# Changing a minibinder against a Lewinellaceae cupin

Our target was a cupin from Lewinellaceae, possibly a single domain of the protein: MSTKVTQRGPATLIQLDPWEWIPNSCLPVIVYPGAFADDRPGMIERIKKRLHATNWGNMWVAGIYPYPHYHSNTHEALVMVEGSCTIQLGGPGGYTLEAGTGDVVLLPAGTGHSSPTESGYRVLGAYPGGRSWDLITDAADHRPPDDLPLPAHDPTGERGVMREVWQ

We began with this 76-residue minibinder: QRFRWTPENRAAHKEAVLIYHRAGGDEEKLRRDFIARLGEKAYELFAELASESTPQEALYNVLEKAHKLGIRITVR

The site lay mostly on target loops. The binder's helix 4 sat against target N58, W60 through G63, Y65 and W133. Its helix 1 met target Y65 through Y67, W133 and L135, and the loop before that helix reached target P66 and E118.

Every structure and binding effect we will discuss was predicted by computation, and none was measured. Each mutant was made from the best design so far, the incumbent, and compared with it.

## 1. E to L at position 57

We start on helix 4, where binder E57 lay against target W60 and V61 and hydrogen-bonded to the V61 backbone. Changing it to L brought a large predicted loss. The model could not place this mutant reliably. L cannot make that hydrogen bond, which may explain the result.

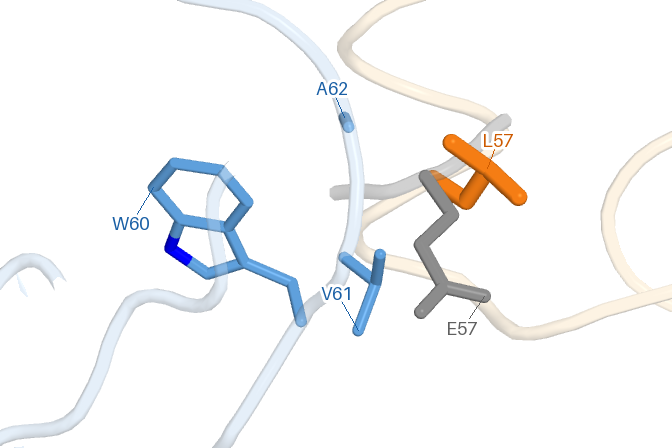
E to L at position 57, with the old side chain gray, the new one orange, and target W60, V61 and A62 blue. Throughout, dashed lines are the polar contacts of just the one model drawn; the text follows the consensus of the predictions, so the two can differ.

## 2. R to N at position 4

Binder R4, in the early loop, formed a salt bridge with target E118. With N there, the design ranked about the same, and the incumbent stayed. N4 only grazed E118, so the salt bridge probably contributed little.

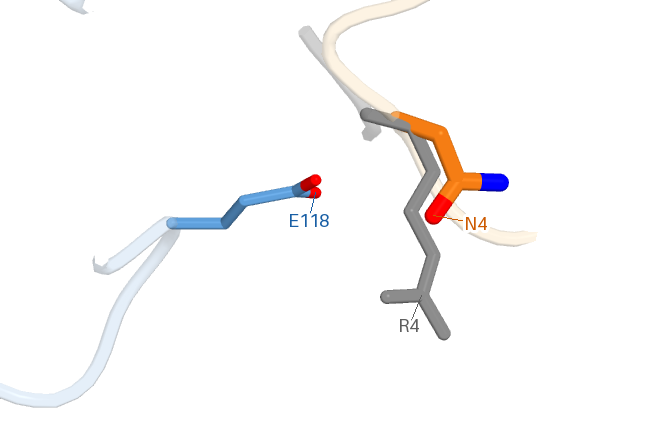
R to N at position 4, beside target E118.

## 3. Y to F at position 60

Binder Y60, on helix 4, rested on target A62, G63 and Y65. Changing it to F removed the hydroxyl. The mutant scored level with the incumbent and was not kept. F60 had the same partners, suggesting that the ring did the packing, although binder Q56 lost its hydrogen bond to target N58.

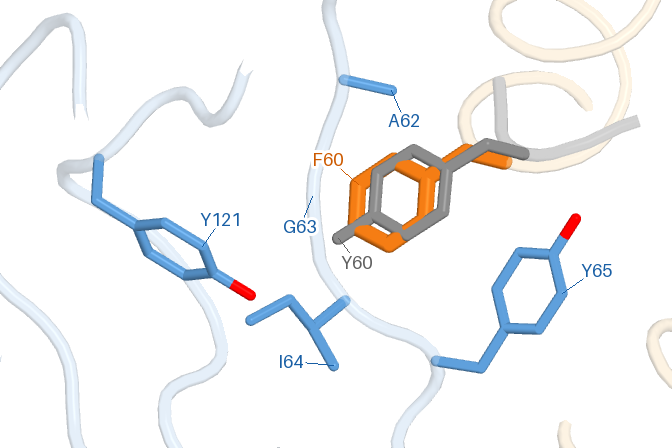
Y to F at position 60, with target A62 through Y65 and Y121.

## 4. R to I at position 10

Over on helix 1, binder R10 leaned on target P66. The mutant with I here scored far above the incumbent and replaced it. I10 packed against target Y67, whose aromatic ring plausibly suited a compact hydrophobic neighbor better than a long, charged one.

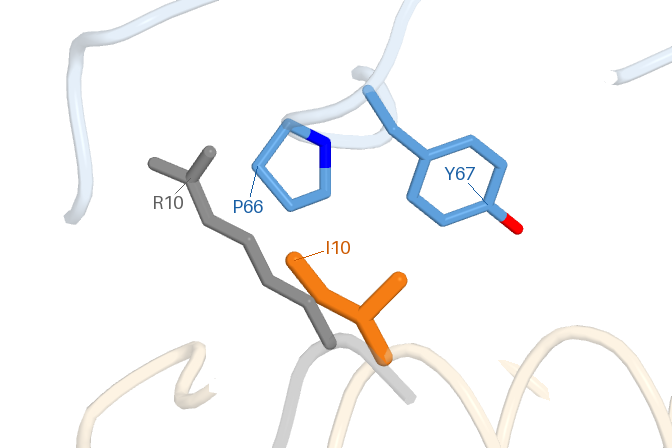
R to I at position 10, near target P66 and Y67.

## 5. E to K at position 57 and Y to W at position 60

These changes came together on helix 4, where binder E57 engaged target W60 and V61, and binder Y60 covered target A62, G63 and Y65. The mutant ranked far worse. K57 hardly reached V61, while the binder's new W60 kept the old partners and added target I64. Losing the backbone hydrogen bond is a plausible cause, but this pair could not separate the changes.

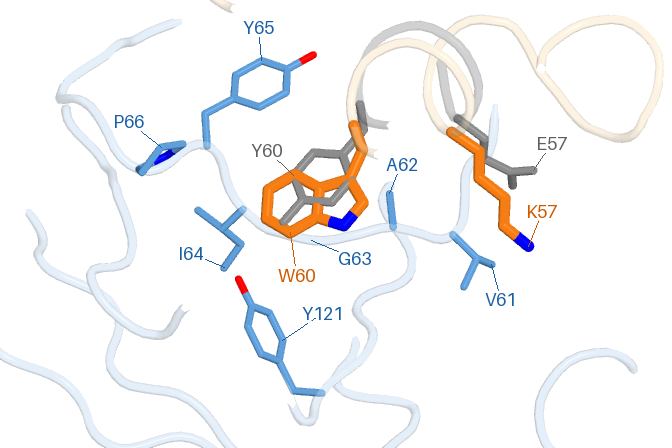
E to K at position 57 and Y to W at position 60, with target V61 through P66 and Y121.

## 6. Y to F at position 60, alongside I10

The change to F came up again, with binder Y60 still lying on target A62, G63 and Y65. There was no clear predicted gain or loss, so Y stayed. F60 held those contacts and also met target I64. Once more, the hydroxyl seemed dispensable.

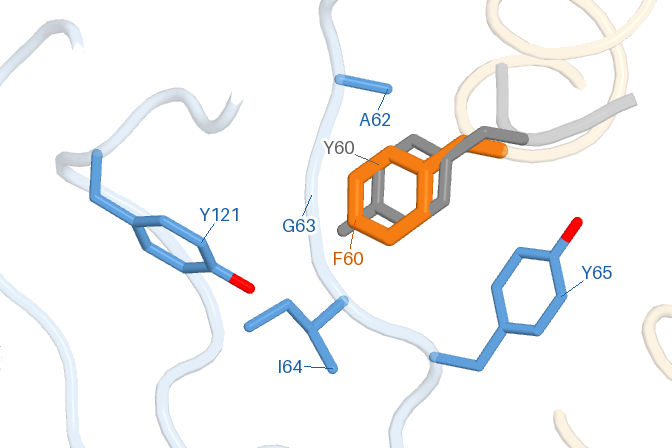
Y to F at position 60, among target A62, G63, I64, Y65 and Y121.

## 7. I to F at position 10 and Q to W at position 56

Binder I10 touched target Y67, while binder Q56, on helix 4, hydrogen-bonded to target N58 and lay against target W60 and W133. With both made aromatic, the design was far less likely to bind, by the model. No trustworthy arrangement of the complex emerged. Either larger side chain might have crowded the interface.

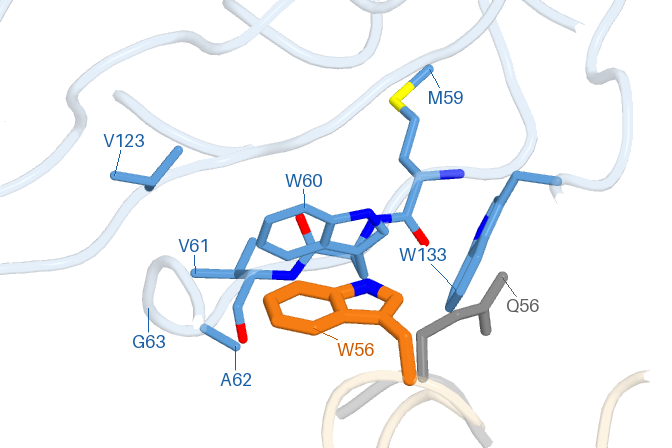
Q to W at position 56, overlaid on the earlier design's pose, with target M59 through G63, V123 and W133.

## 8. E to V at position 57

Here V replaced binder E57, the neighbor of target W60 and hydrogen-bond partner of the V61 backbone. The mutant scored below the incumbent. V57 made only glancing contact with those residues, probably because it lacked both the reach and the carboxylate of E.

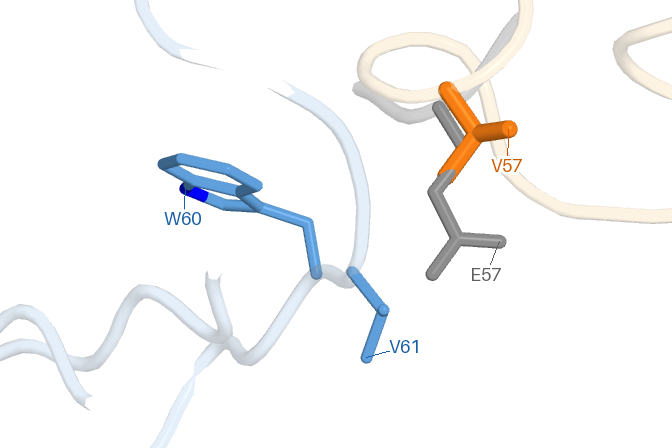
E to V at position 57, beside target W60 and V61.

## 9. I to V at position 10

This change trimmed one carbon from binder I10, which sat against target Y67. The ranking was essentially unchanged, and I10 remained. V10 still met Y67, so either branched hydrophobic residue apparently served.

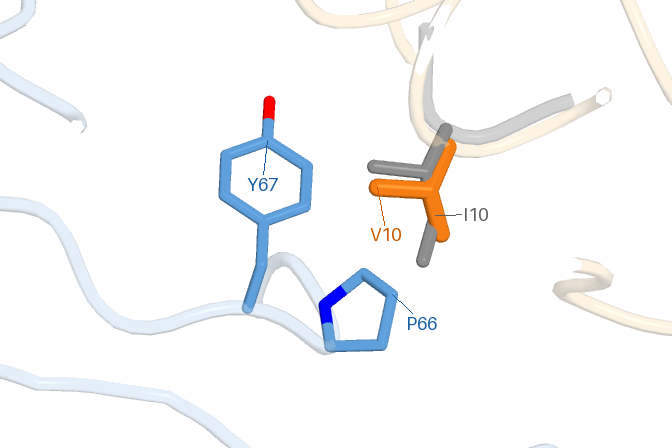
I to V at position 10, with target P66 and Y67.

## 10. E to D at position 57

Binder E57 reached across target W60 to the V61 backbone, and D offered the same charge on a shorter side chain. The predicted loss was large. D57 merely brushed target W60, V61 and A62. Charge alone seemed insufficient: the carboxylate likely needed the full length of E to make its hydrogen bond.

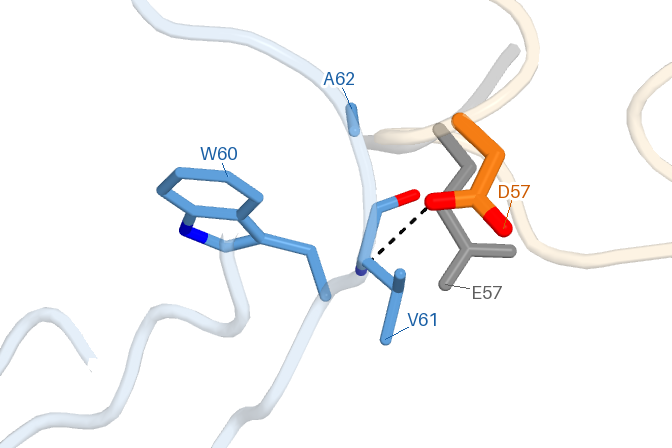
E to D at position 57, near target W60, V61 and A62.

## 11. K to P at position 14 and T to S at position 54

Binder K14, on helix 1, contacted target Y67 and T137, and binder T54, in a loop, skimmed target M59 and W60. The double mutant scored far below the incumbent. Its placement was too uncertain to read contacts from. Proline tends to disrupt helices, making P14 the likelier cause, though neither change was tested alone.

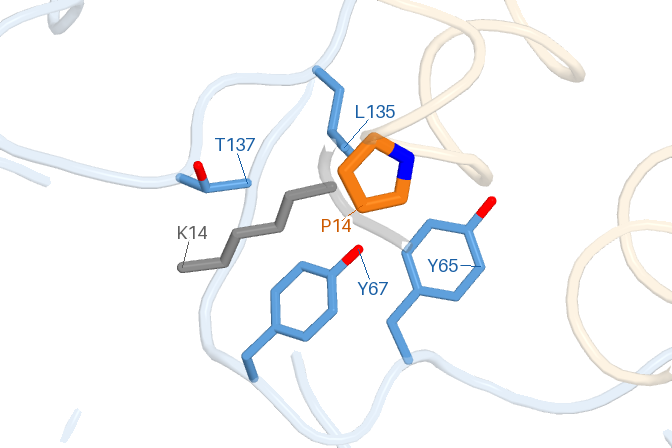
K to P at position 14, overlaid on the earlier design's pose, with target Y65, Y67, L135 and T137.

## 12. K to L at position 14 and Q to N at position 56

Binder K14 lay along target Y67 and T137, while binder Q56 bonded to target N58 and touched target W60 and W133. Together, the changes ranked far worse. Both new residues kept their packing partners, but N56 lacked the hydrogen bond. Its shorter amide may have fallen out of range, though removing the charge at position 14 could also have mattered.

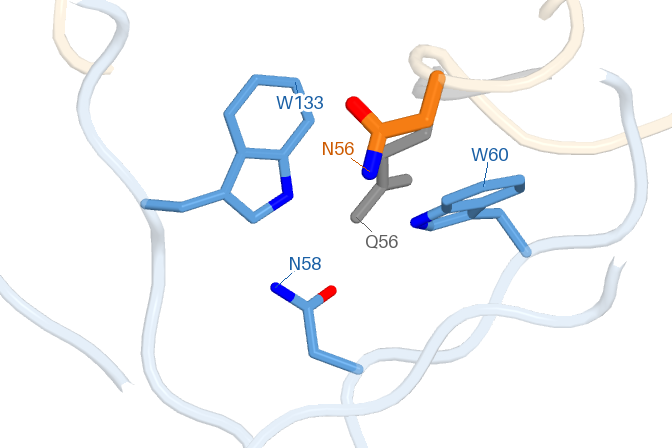
Q to N at position 56, with target N58, W60 and W133.

## 13. H to L at position 21

Farther along helix 1, binder H21 touched target W133 and hydrogen-bonded to its backbone. With L instead, the design was far more likely to bind, by the model, and became the incumbent. L21 gave up the hydrogen bond but spread across target W133, D134 and L135. Broader nonpolar packing presumably outweighed the lost bond.

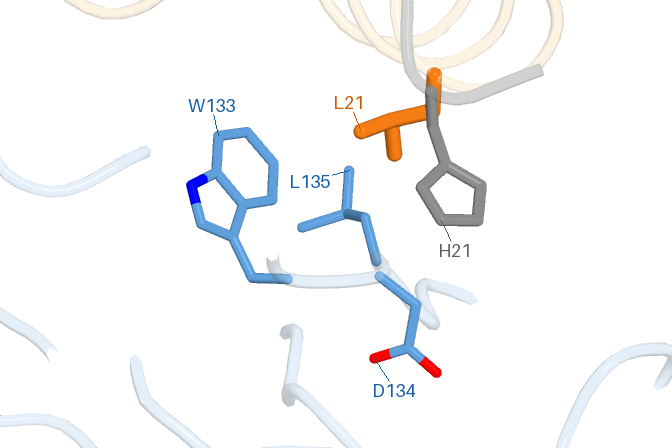
H to L at position 21, beside target W133, D134 and L135.

## 14. H to N at position 13 and L to K at position 18

Also on helix 1, binder H13 packed against target Y65 and Y67 and hydrogen-bonded to Y67, while binder L18 scarcely met target L135. The pair gave a predicted gain, and both changes were carried forward.

N13 kept the Y65 contact and the hydrogen bond but no longer packed against Y67. K18 had no persistent target partner, and binder W5 gained contact with target Y65. A smaller residue at 13 may have let W5 settle in, or K may have suited an exposed position. We cannot credit either alone.

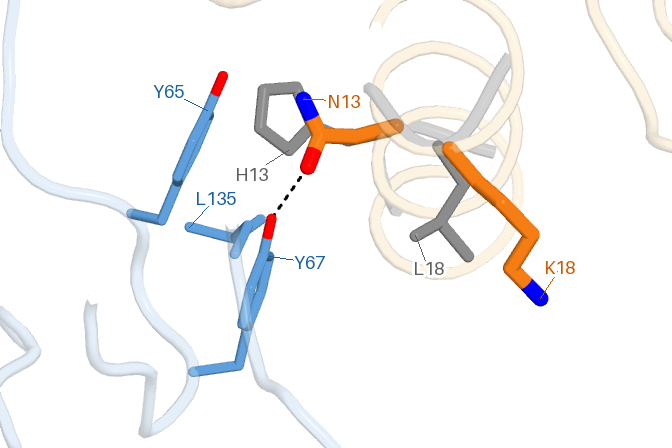
H to N at position 13 and L to K at position 18, with target Y65, Y67 and L135.

## 15. Y to W at position 60

This change enlarged the ring of binder Y60, which lay over target A62, G63 and Y65. The mutant ranked on a par with the incumbent, which stayed. The larger ring added target I64 without evident benefit. That tolerance suggests K57 was the trouble in mutant 5, although the backgrounds differed.

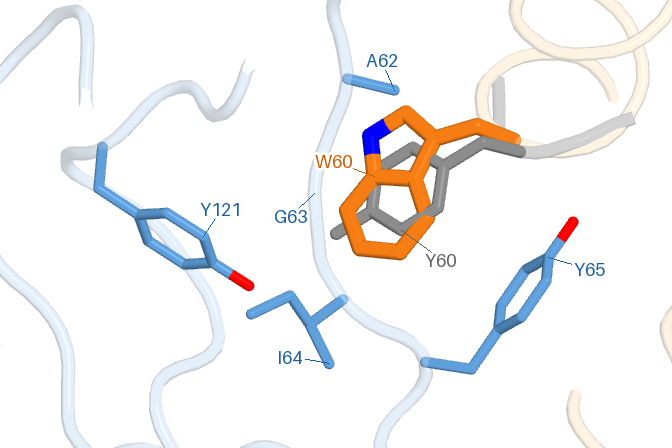
Y to W at position 60, with target A62 through Y65 and Y121.

## What this target wants from a binder

The best design overall was mutant 14: QRFRWTPENIAANKEAVKIYLRAGGDEEKLRRDFIARLGEKAYELFAELASESTPQEALYNVLEKAHKLGIRITVR

It carried R to I at position 10, H to N at position 13, L to K at position 18 and H to L at position 21, all on helix 1. It ranked far better than the start, with a confidently predicted interface.

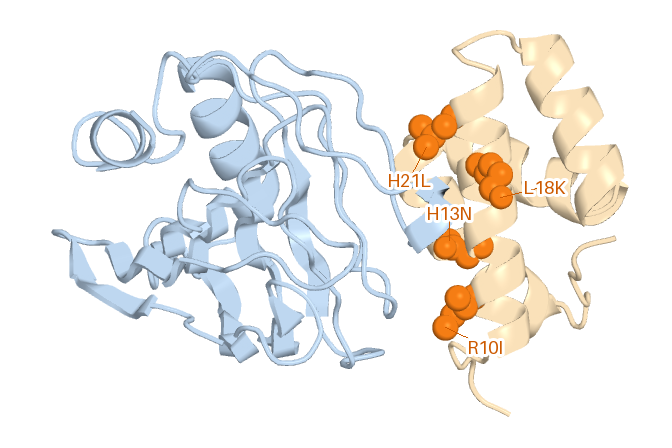
The final complex, with the target pale blue, the binder pale orange, and side chains that differ from the start as orange spheres.

So what should we take away? On binder helix 4, the predictions favor polar side chains with enough reach: E57 for the target's V61 backbone and, less certainly, Q56 for target N58. Position 60 accepted Y, F or W over target A62, G63 and Y65.

On helix 1, they favor I or V at position 10 against target Y67, and L at 21 against target W133 through L135. N13 and K18 were favored as a pair. Binder W5, K14 and V17 also lined the interface but were never changed alone, while the salt bridge from binder R4 appeared optional.

The predictions argue against shortening E57 or making it hydrophobic. With weaker evidence, from paired changes, they also discourage K at 57, W or N at 56, F at 10, and P or L at 14.